# Reading a minibinder interface on a bacterial CoA-binding domain

The target is a bacterial CoA-binding domain-containing protein, and the sequence used here may be just one domain of it. Its site combines a group of loops with a neighboring helical surface.

Target sequence: MSKTLVVGASTNPGRYSNTAIRRLVDNNIETTAFGIRGGTVSGVQIKDNLVDFQNIDTVTLYLSPKNQKEYYQQVVDLKPKRVIFNPGTENPEFYKILENAGIAVEVSCTLVLLATGQY

The starting design is a 93-residue minibinder that meets this site with an acidic, phenylalanine-rich N-terminal loop and two helices.

Starting sequence: GDDDFDEFDFDDEEFEEKLLIQAFMMAAQAKNWKKVLKQFKEVIKKFTEKQIKKIFKKAVKKLKKKDKKKGKKLEKMEDKILKFLKKKLGLKD

Folding the sequences together gives this model.
């Protein structure tokens, strides 16, 4: 099973990043989470430092393009196979950075990919 | 206050519309499209039938650009999908 990192994780059940963690765990995906406020969702501890993560296959973004800017290099340094840009996170500037680093860009919705067995 | 870390620059309706566009596109290719769409019942219920028809048209148009055959298949499924959403998932007029 490929390991996923949710970037922009929240303990607020009204946020789609929270739903994503719950659905990833429900689908037996190994799930890790990065967020600035900490906490735990479905047994996944939210950590506040990207350097703490290892062996990440998939990064799924729940950050606005504005908030993505400070993490460009840190996400590249994780060397994931793909980065998923969920609705509202689309960022052509970041696509270019990722593609230059050999990282696949997937403009999609993680919740739909999980629902269809395409994750 | 809101969680500034995961803030989007636009409202939840834009996220939910794009989610449904992708759900319709991928459901057309799934063995059990009803099972796929059931997972988004709470999102679907936030929209009227008129809004869902518009979203479905966008999904068909987007899929036709990627794969014309798959887009035509989805287009033919509109009545069946709308009937299911109305009867089983609580889609309102």
């Amino acid at each position: 099973m490929s390991k996923t990192l949710v970037v922009g994780a929240s303990t607020n059940p009204g946020r789609y990043s929270n739903t994503a963690i719950r659905r990833l765990v429900d689908n037996n995906i190994e799930t890790t989470a990065f967020g600035i406020r900490g906490g735990t969702v479905s047994g996944v501890q939210i950590k506040d430092n990207l350097v703490d993560f290892q062996n990440i296959d998939t990064v799924t973004l729940y950050l606005s393009p504005k908030n993505q800017k400070e993490y460009y290099q840190q996400v590249v340094d994780l060397k994931p196979k793909r980065v998923i840009f969920n609705p509202g996170t689309e960022n052509p500037e970041f696509y270019k950075i990722l593609e230059n680093a050999g990282i696949a860009v997937e403009v999609s919705c993680t919740l739909v990919l999980l629902a269809t067995g395409q994750y | 206050g809101d969680d500034d870390f995961d803030e989007f620059d636009f409202d939840d309706e834009e996220f939910e519309e794009k989610l449904l566009i992708q759900a319709f596109m991928m459901a057309a290719q799934a063995k059990n499209w009803k099972k796929v769409l059931k997972q988004f019942k709470e999102v679907i219920k936030k929209f009227t039938e008129k809004q869902i028809k518009k979203i479905f048209k966008k999904a068909v148009k987007k899929l036709k650009k990627k794969d014309k055959k798959k887009g035509k298949k989805l287009e033919k499924m509109e009545d069946k999908i709308l009937k299911f959403l109305k009867k089983k998932l609580g889609l309102k007029d």

All the structures and changes in binding below come from computation, not experiment. Every mutation is in the binder, and each variant is built on and compared with the working design, the best one so far.

## The N-terminal loop and the start of helix 1

The first variant pairs F10->V with F15->L. Loop residue F10 rests on the target's G88, while F15, in helix 1, lies against the target's Y16 and P87. According to the structural model, the pair sharply decreases binding. No reliable pose emerges, so there are no new contacts to inspect. Both mutations replace a flat ring with a smaller aliphatic group, and neither can be blamed individually.

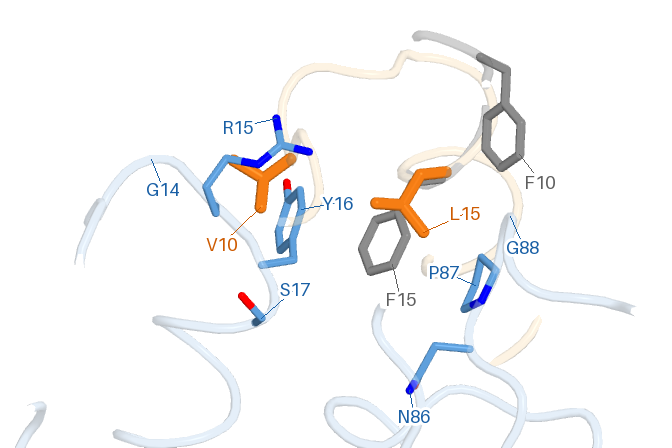
F10->V and F15->L laid onto the earlier pose near target Y16, P87 and G88, with old side chains in gray, new ones in orange and target residues in blue. Here and below, any dashes link polar atoms that lie close in one sampled model; the text follows the consensus of the predictions, so the two can differ.

D2->M changes a loop aspartate that only grazes the target's R37. It renders the binder neither more nor less potent in the prediction. The methionine brushes target I36, and binder M26 loses touch with target L113. Trading one marginal contact for another probably counts for little, and D2 stays.

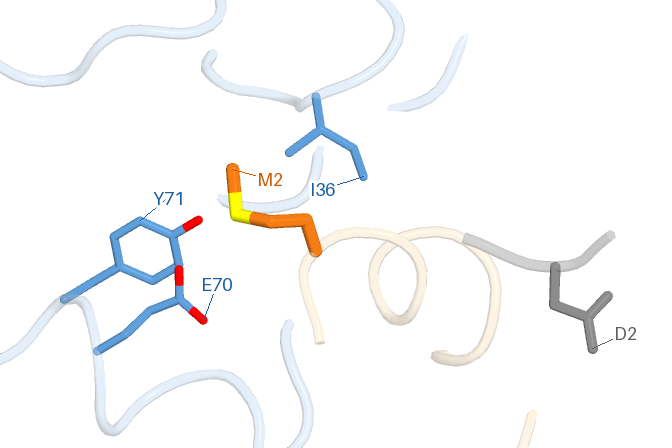
D2->M near target I36, E70 and Y71, with the old binder laid onto the new pose.

F15->H alters only the ring that lies against target Y16 and P87. Were the binder to take it on, the expected result would be a large loss of binding. Again the model cannot place the binder with confidence. Histidine is aromatic but smaller and more polar, which suggests that this spot needs a broad, nonpolar face. That would also fit the earlier variant carrying leucine here.

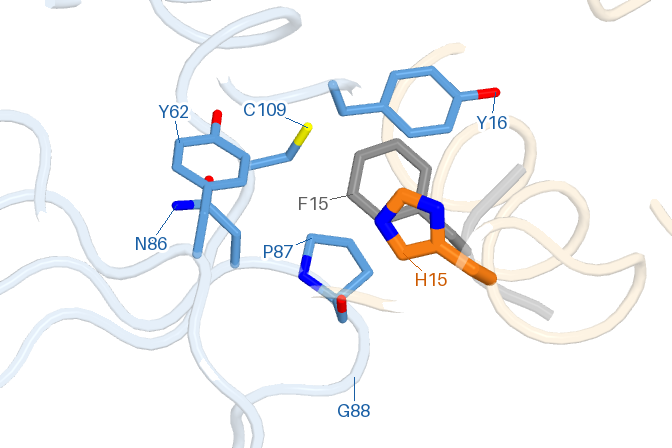
F15->H with target Y16, Y62, P87 and neighboring residues.

D12->E lengthens an acidic side chain in helix 1 that has only slight contact with target R15. According to the model, it increases binding. The glutamate just reaches target Y16, too faint a contact to explain the gain. Glutamate generally suits a helix better than aspartate, which may contribute. E12 enters the working design.

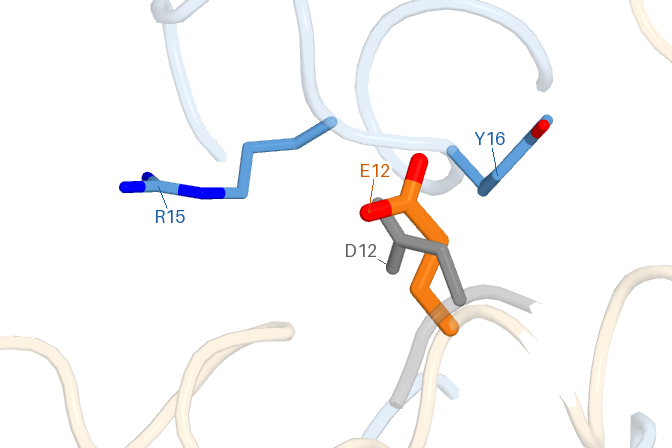
D12->E beside target R15 and Y16.

F8->Y adds a hydroxyl to a loop ring that now leans on target R15. Predicted potency stays about the same. The tyrosine makes only glancing contact with R15, so that packing may matter little. F8 is retained.

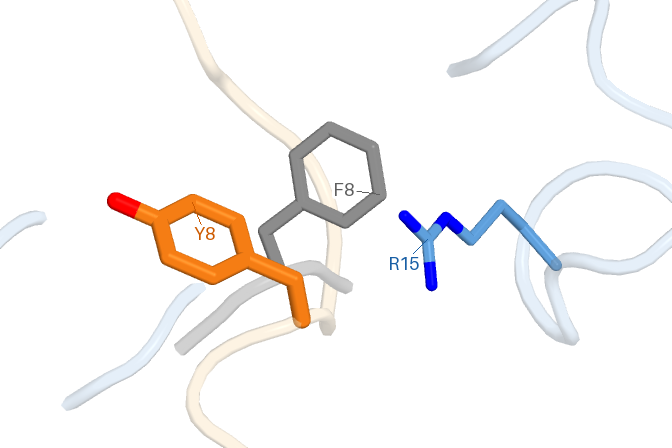
F8->Y beside target R15.

## The two helices and the loop beside them

The next variant combines D3->E with V36->Q. Loop residue D3 skims target R15 and R37, and V36, in helix 2, sits against target T116. Were the binder to adopt both, the predicted result would be a loss of binding. E3 forms a salt bridge with R37, Q36 still meets T116, and binder D6 gains contact with target L63. These contacts don't account for the decline, though a flexible, polar glutamine may suit T116 less well than a compact valine. Neither mutation is kept.

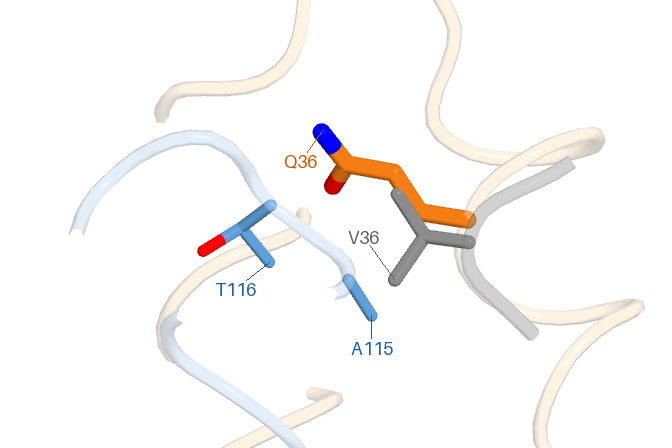
V36->Q with target A115 and T116.

L19->G removes a helix 1 side chain that nestles against target C109 and V112. In the model, this decreases binding. Glycine scarcely reaches target P87 and V112, and binder Q22 loses its hydrogen bond to target S108. The loop shifts as well, with binder F8 gaining contacts while F5 and F10 lose some. The likely costs are an unfilled hydrophobic space and a less stable helix, so L19 stays.

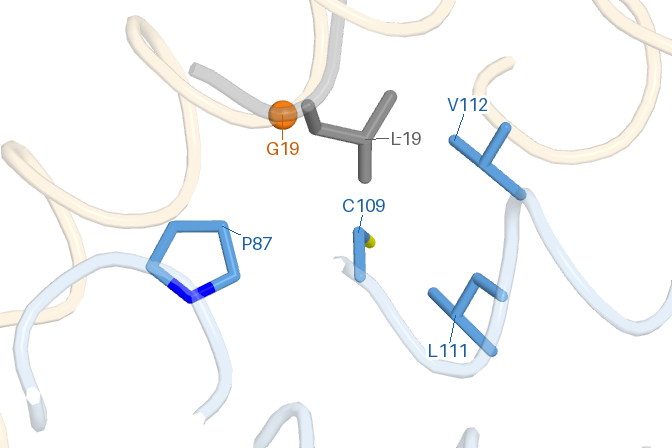
L19->G with target P87, C109, L111 and V112.

D4->E comes together with K18->P. Loop residue D4 lightly touches target N67, while K18, in helix 1, lies along target P87 and forms a salt bridge with target E90. The pair renders the binder much less potent in the prediction, and no dependable pose is found. Proline would both remove the charge pairing and disrupt the helix's backbone hydrogen bonding. That makes it the likelier cause, although neither mutation is tested alone.

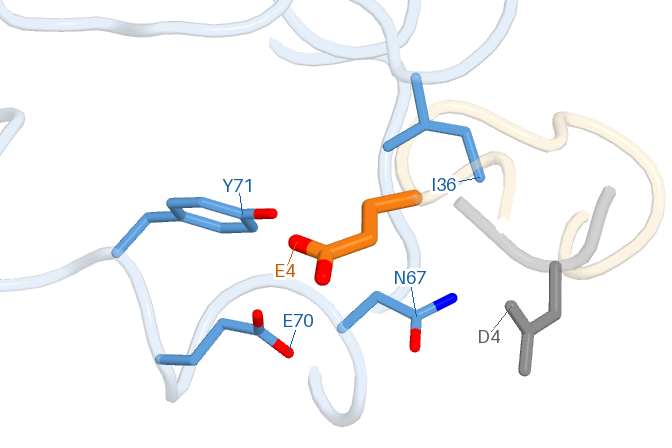
D4->E laid onto the earlier pose near target I36, N67, E70 and Y71.

D3->E now appears by itself, at the position that skims target R15 and R37. Were the binder to take it on, the model would expect essentially no change in binding. This time E3 holds no consistent contact with the target, so its earlier salt bridge looks incidental. The result points to V36->Q as the probable liability in that pair. D3 remains.

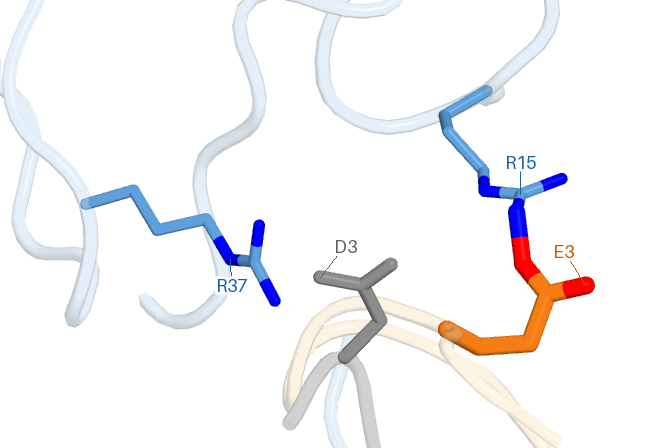
D3->E near target R15 and R37.

D2->S and F5->Y both alter the loop. In the working design's current pose, D2 forms a salt bridge with target R37, and F5 is tucked among target G8, F34, G35, I36, L63 and Y71. According to the model, the pair leaves binding about where it was. S2 has no lasting contact, Y5 merely grazes target N67, and binder D4 moves against R37. Shedding so much contact at no clear cost suggests that the loop has several comparable arrangements. The working design is unchanged.

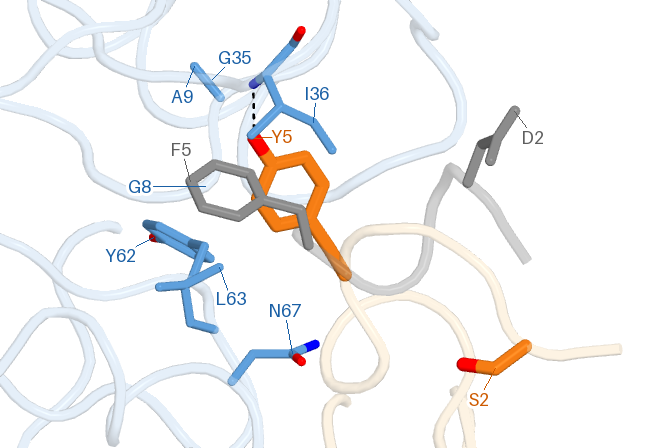
F5->Y and D2->S, with target residues including G8, G35, I36, L63 and N67.

L19->M revisits the leucine against target C109 and V112. It leaves the binder about equally potent in the computed comparison. Methionine keeps C109 and reaches target Y16 and L111 in place of V112. Set beside the glycine result, this suggests that position 19 needs hydrophobic bulk but is flexible about shape. Leucine is kept.

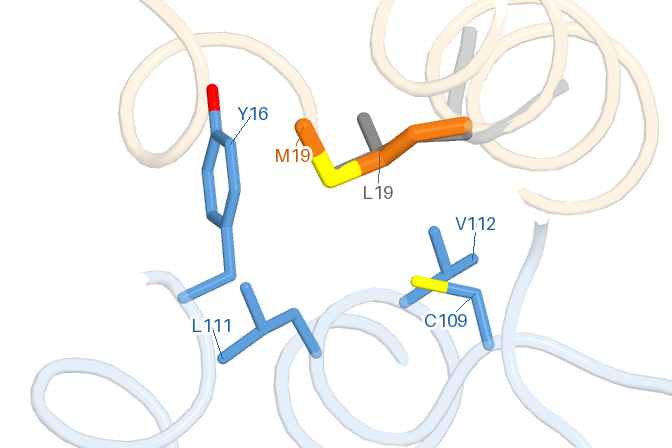
L19->M with target Y16, C109, L111 and V112.

M26->L is paired with Q39->D. M26, in helix 1, spans target V112, T116 and Q118, and Q39, in helix 2, rests against target A115. With both, the predicted result is a large loss of binding. L26 keeps V112 and T116 but misses Q118, while D39 still meets A115. In the loop, binder F5 lets go of target F34, G35 and I36, and binder F8 picks up target L63. Shorter reach at position 26 and a charge beside a nonpolar alanine could both contribute.

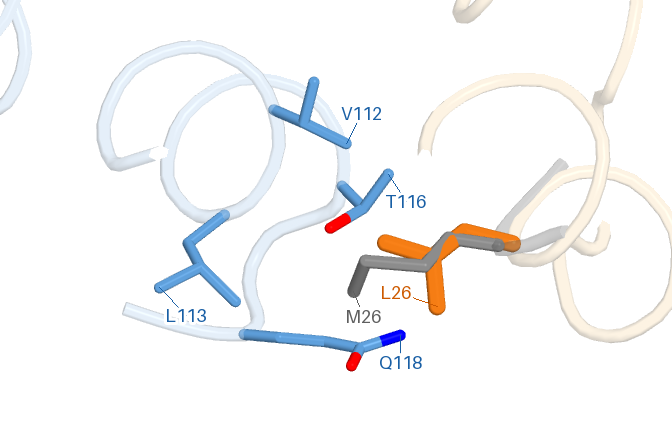
M26->L, from the variant that also carries Q39->D, with target V112, L113, T116 and Q118.

M26->L alone tests the contact with target V112, T116 and Q118 separately. According to the model, it decreases binding, though less severely than the pair. Q118 is again lost, and binder F8 again gains target L63. Methionine's long, unbranched chain apparently reaches where leucine cannot. The deeper loss in the pair suggests that Q39->D adds a penalty, at least alongside L26. M26 and Q39 both stay.

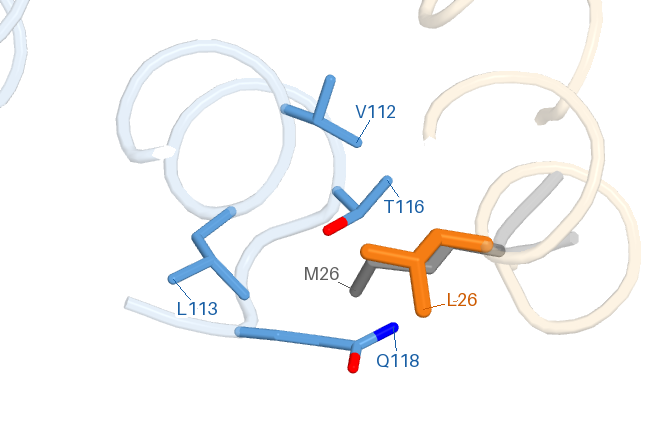
M26->L on its own, with target V112, L113, T116 and Q118.

## The edges of the site

F5->M replaces the loop ring tucked among target G8, F34, G35, I36, L63 and Y71. It makes the binder neither more nor less potent in the model. M5 retains I36 and forms a backbone hydrogen bond with target N67. As with tyrosine here, the loop seems able to settle differently at little cost. F5 is kept.

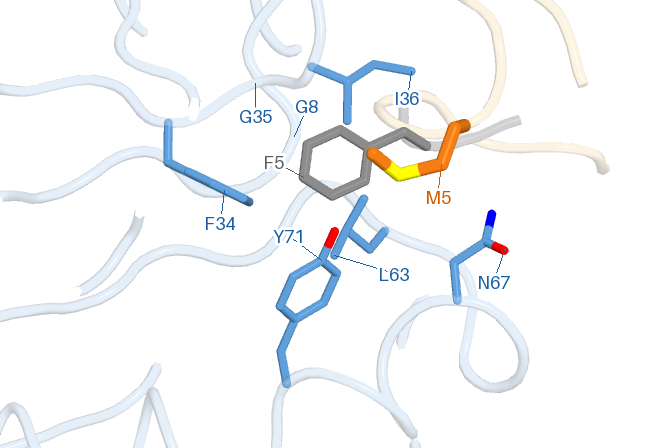
F5->M with target G8, F34, G35, I36, L63, N67 and Y71.

A30->Q changes a loop residue just past helix 1 that has no regular contact with the target. Were the binder to take it on, the predicted result would be an improvement in binding. Q30 lightly touches target T116 and Q118. A longer, polar side chain may extend the interface along this polar rim, although the contacts are thin evidence. Q30 joins E12 in the working design.

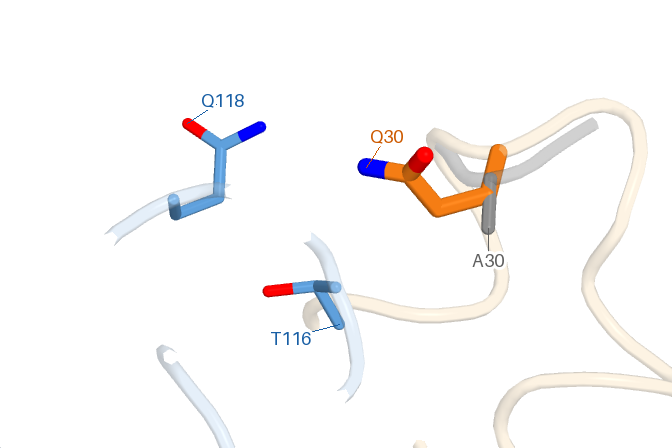
A30->Q beside target T116 and Q118.

D6->F and F10->I both sit in the N-terminal loop. D6 lies against target R15, forming a salt bridge with it and a hydrogen bond with target S17, while F10 covers target P87 and G88. According to the model, the pair increases binding. F6 settles on target G8, G35 and I36, and I10 keeps G88. Binder F5 gives up G8, F34 and G35, and binder Q30 gains a hydrogen bond to the backbone of target T116.

Glycines leave their backbone exposed for a flat ring to cover, and position 6 may present that ring more comfortably than position 5. The gain cannot be assigned to either mutation alone, and both are carried forward. The result also hints that F15->L was the main problem in the first variant, though valine and isoleucine at position 10 need not behave alike.

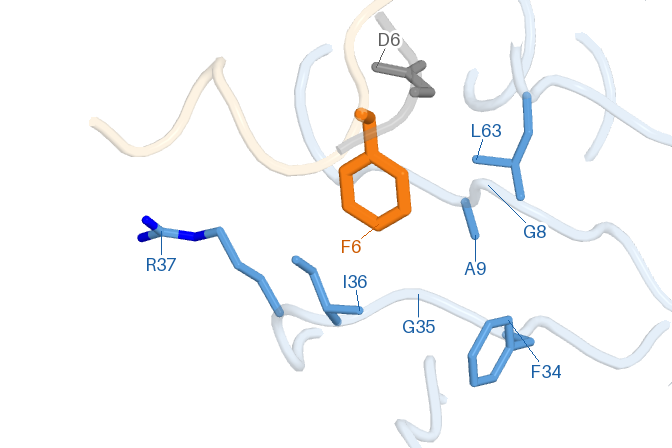
D6->F with target residues including G8, G35, I36 and R37.

F5->E puts a charge where the ring now touches only target I36. Predicted potency is essentially unchanged. E5 makes no persistent contact, and binder Q30 loses its hydrogen bond to target T116. With F6 covering the glycines, position 5 appears dispensable, and that hydrogen bond seems not to be decisive either. The working design keeps F5.

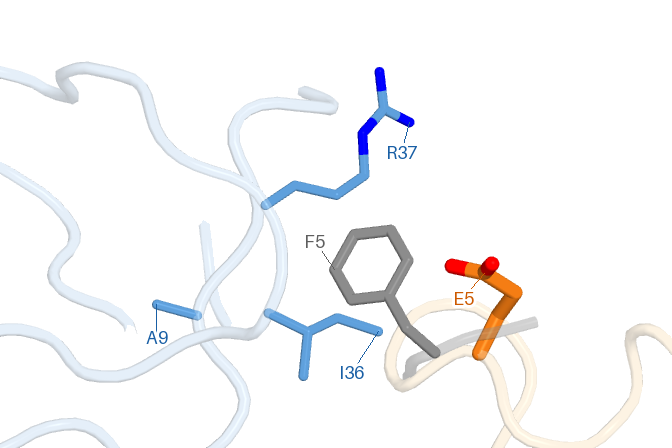
F5->E near target A9, I36 and R37.

## The interface as a whole

The best design overall carries D6->F, F10->I, D12->E and A30->Q. Its predicted binding is far better than that of the starting design, and its interface is modelled with confidence.

Final sequence: GDDDFFEFDIDEEEFEEKLLIQAFMMAAQQKNWKKVLKQFKEVIKKFTEKQIKKIFKKAVKKLKKKDKKKGKKLEKMEDKILKFLKKKLGLKD

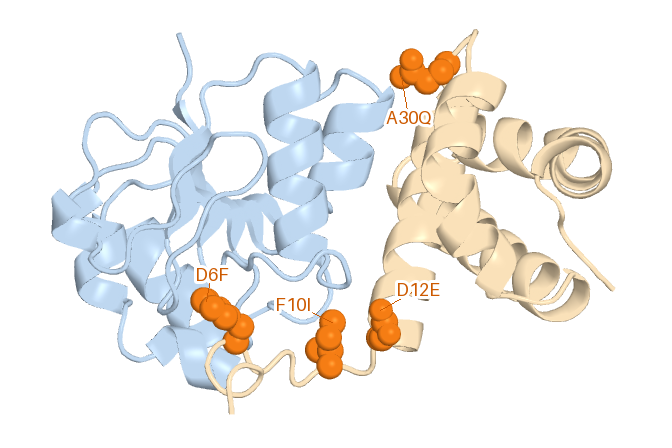
The final complex, with the target in pale blue, the binder in pale orange and side chains that differ from the start as orange spheres.

The predictions favor a hydrophobic core along helix 1: phenylalanine at binder position 15 against target Y16, Y62 and P87, leucine or methionine at 19 against target C109 and L111, and methionine at 26 reaching from target V112 to Q118. On helix 2, they favor compact valine at 36 and probably uncharged glutamine at 39, beside target A115 and T116. Binder K18 pairs with target E90, while binder E16 and Q22 hydrogen-bond to target Y16 and S108, and binder A23 and F40 meet target V112. None of these last five is tested alone.

Around that core, the predictions favor glutamate at 12, glutamine at 30, and the combination of F6 over the target's glycines with I10 at target G88. Positions 2, 3, 5 and 8 tolerate the mutations tried. What the predictions count against is a smaller or more polar residue at 15, glycine at 19, leucine at 26 and, less certainly, proline at 18, glutamine at 36 and aspartate at 39.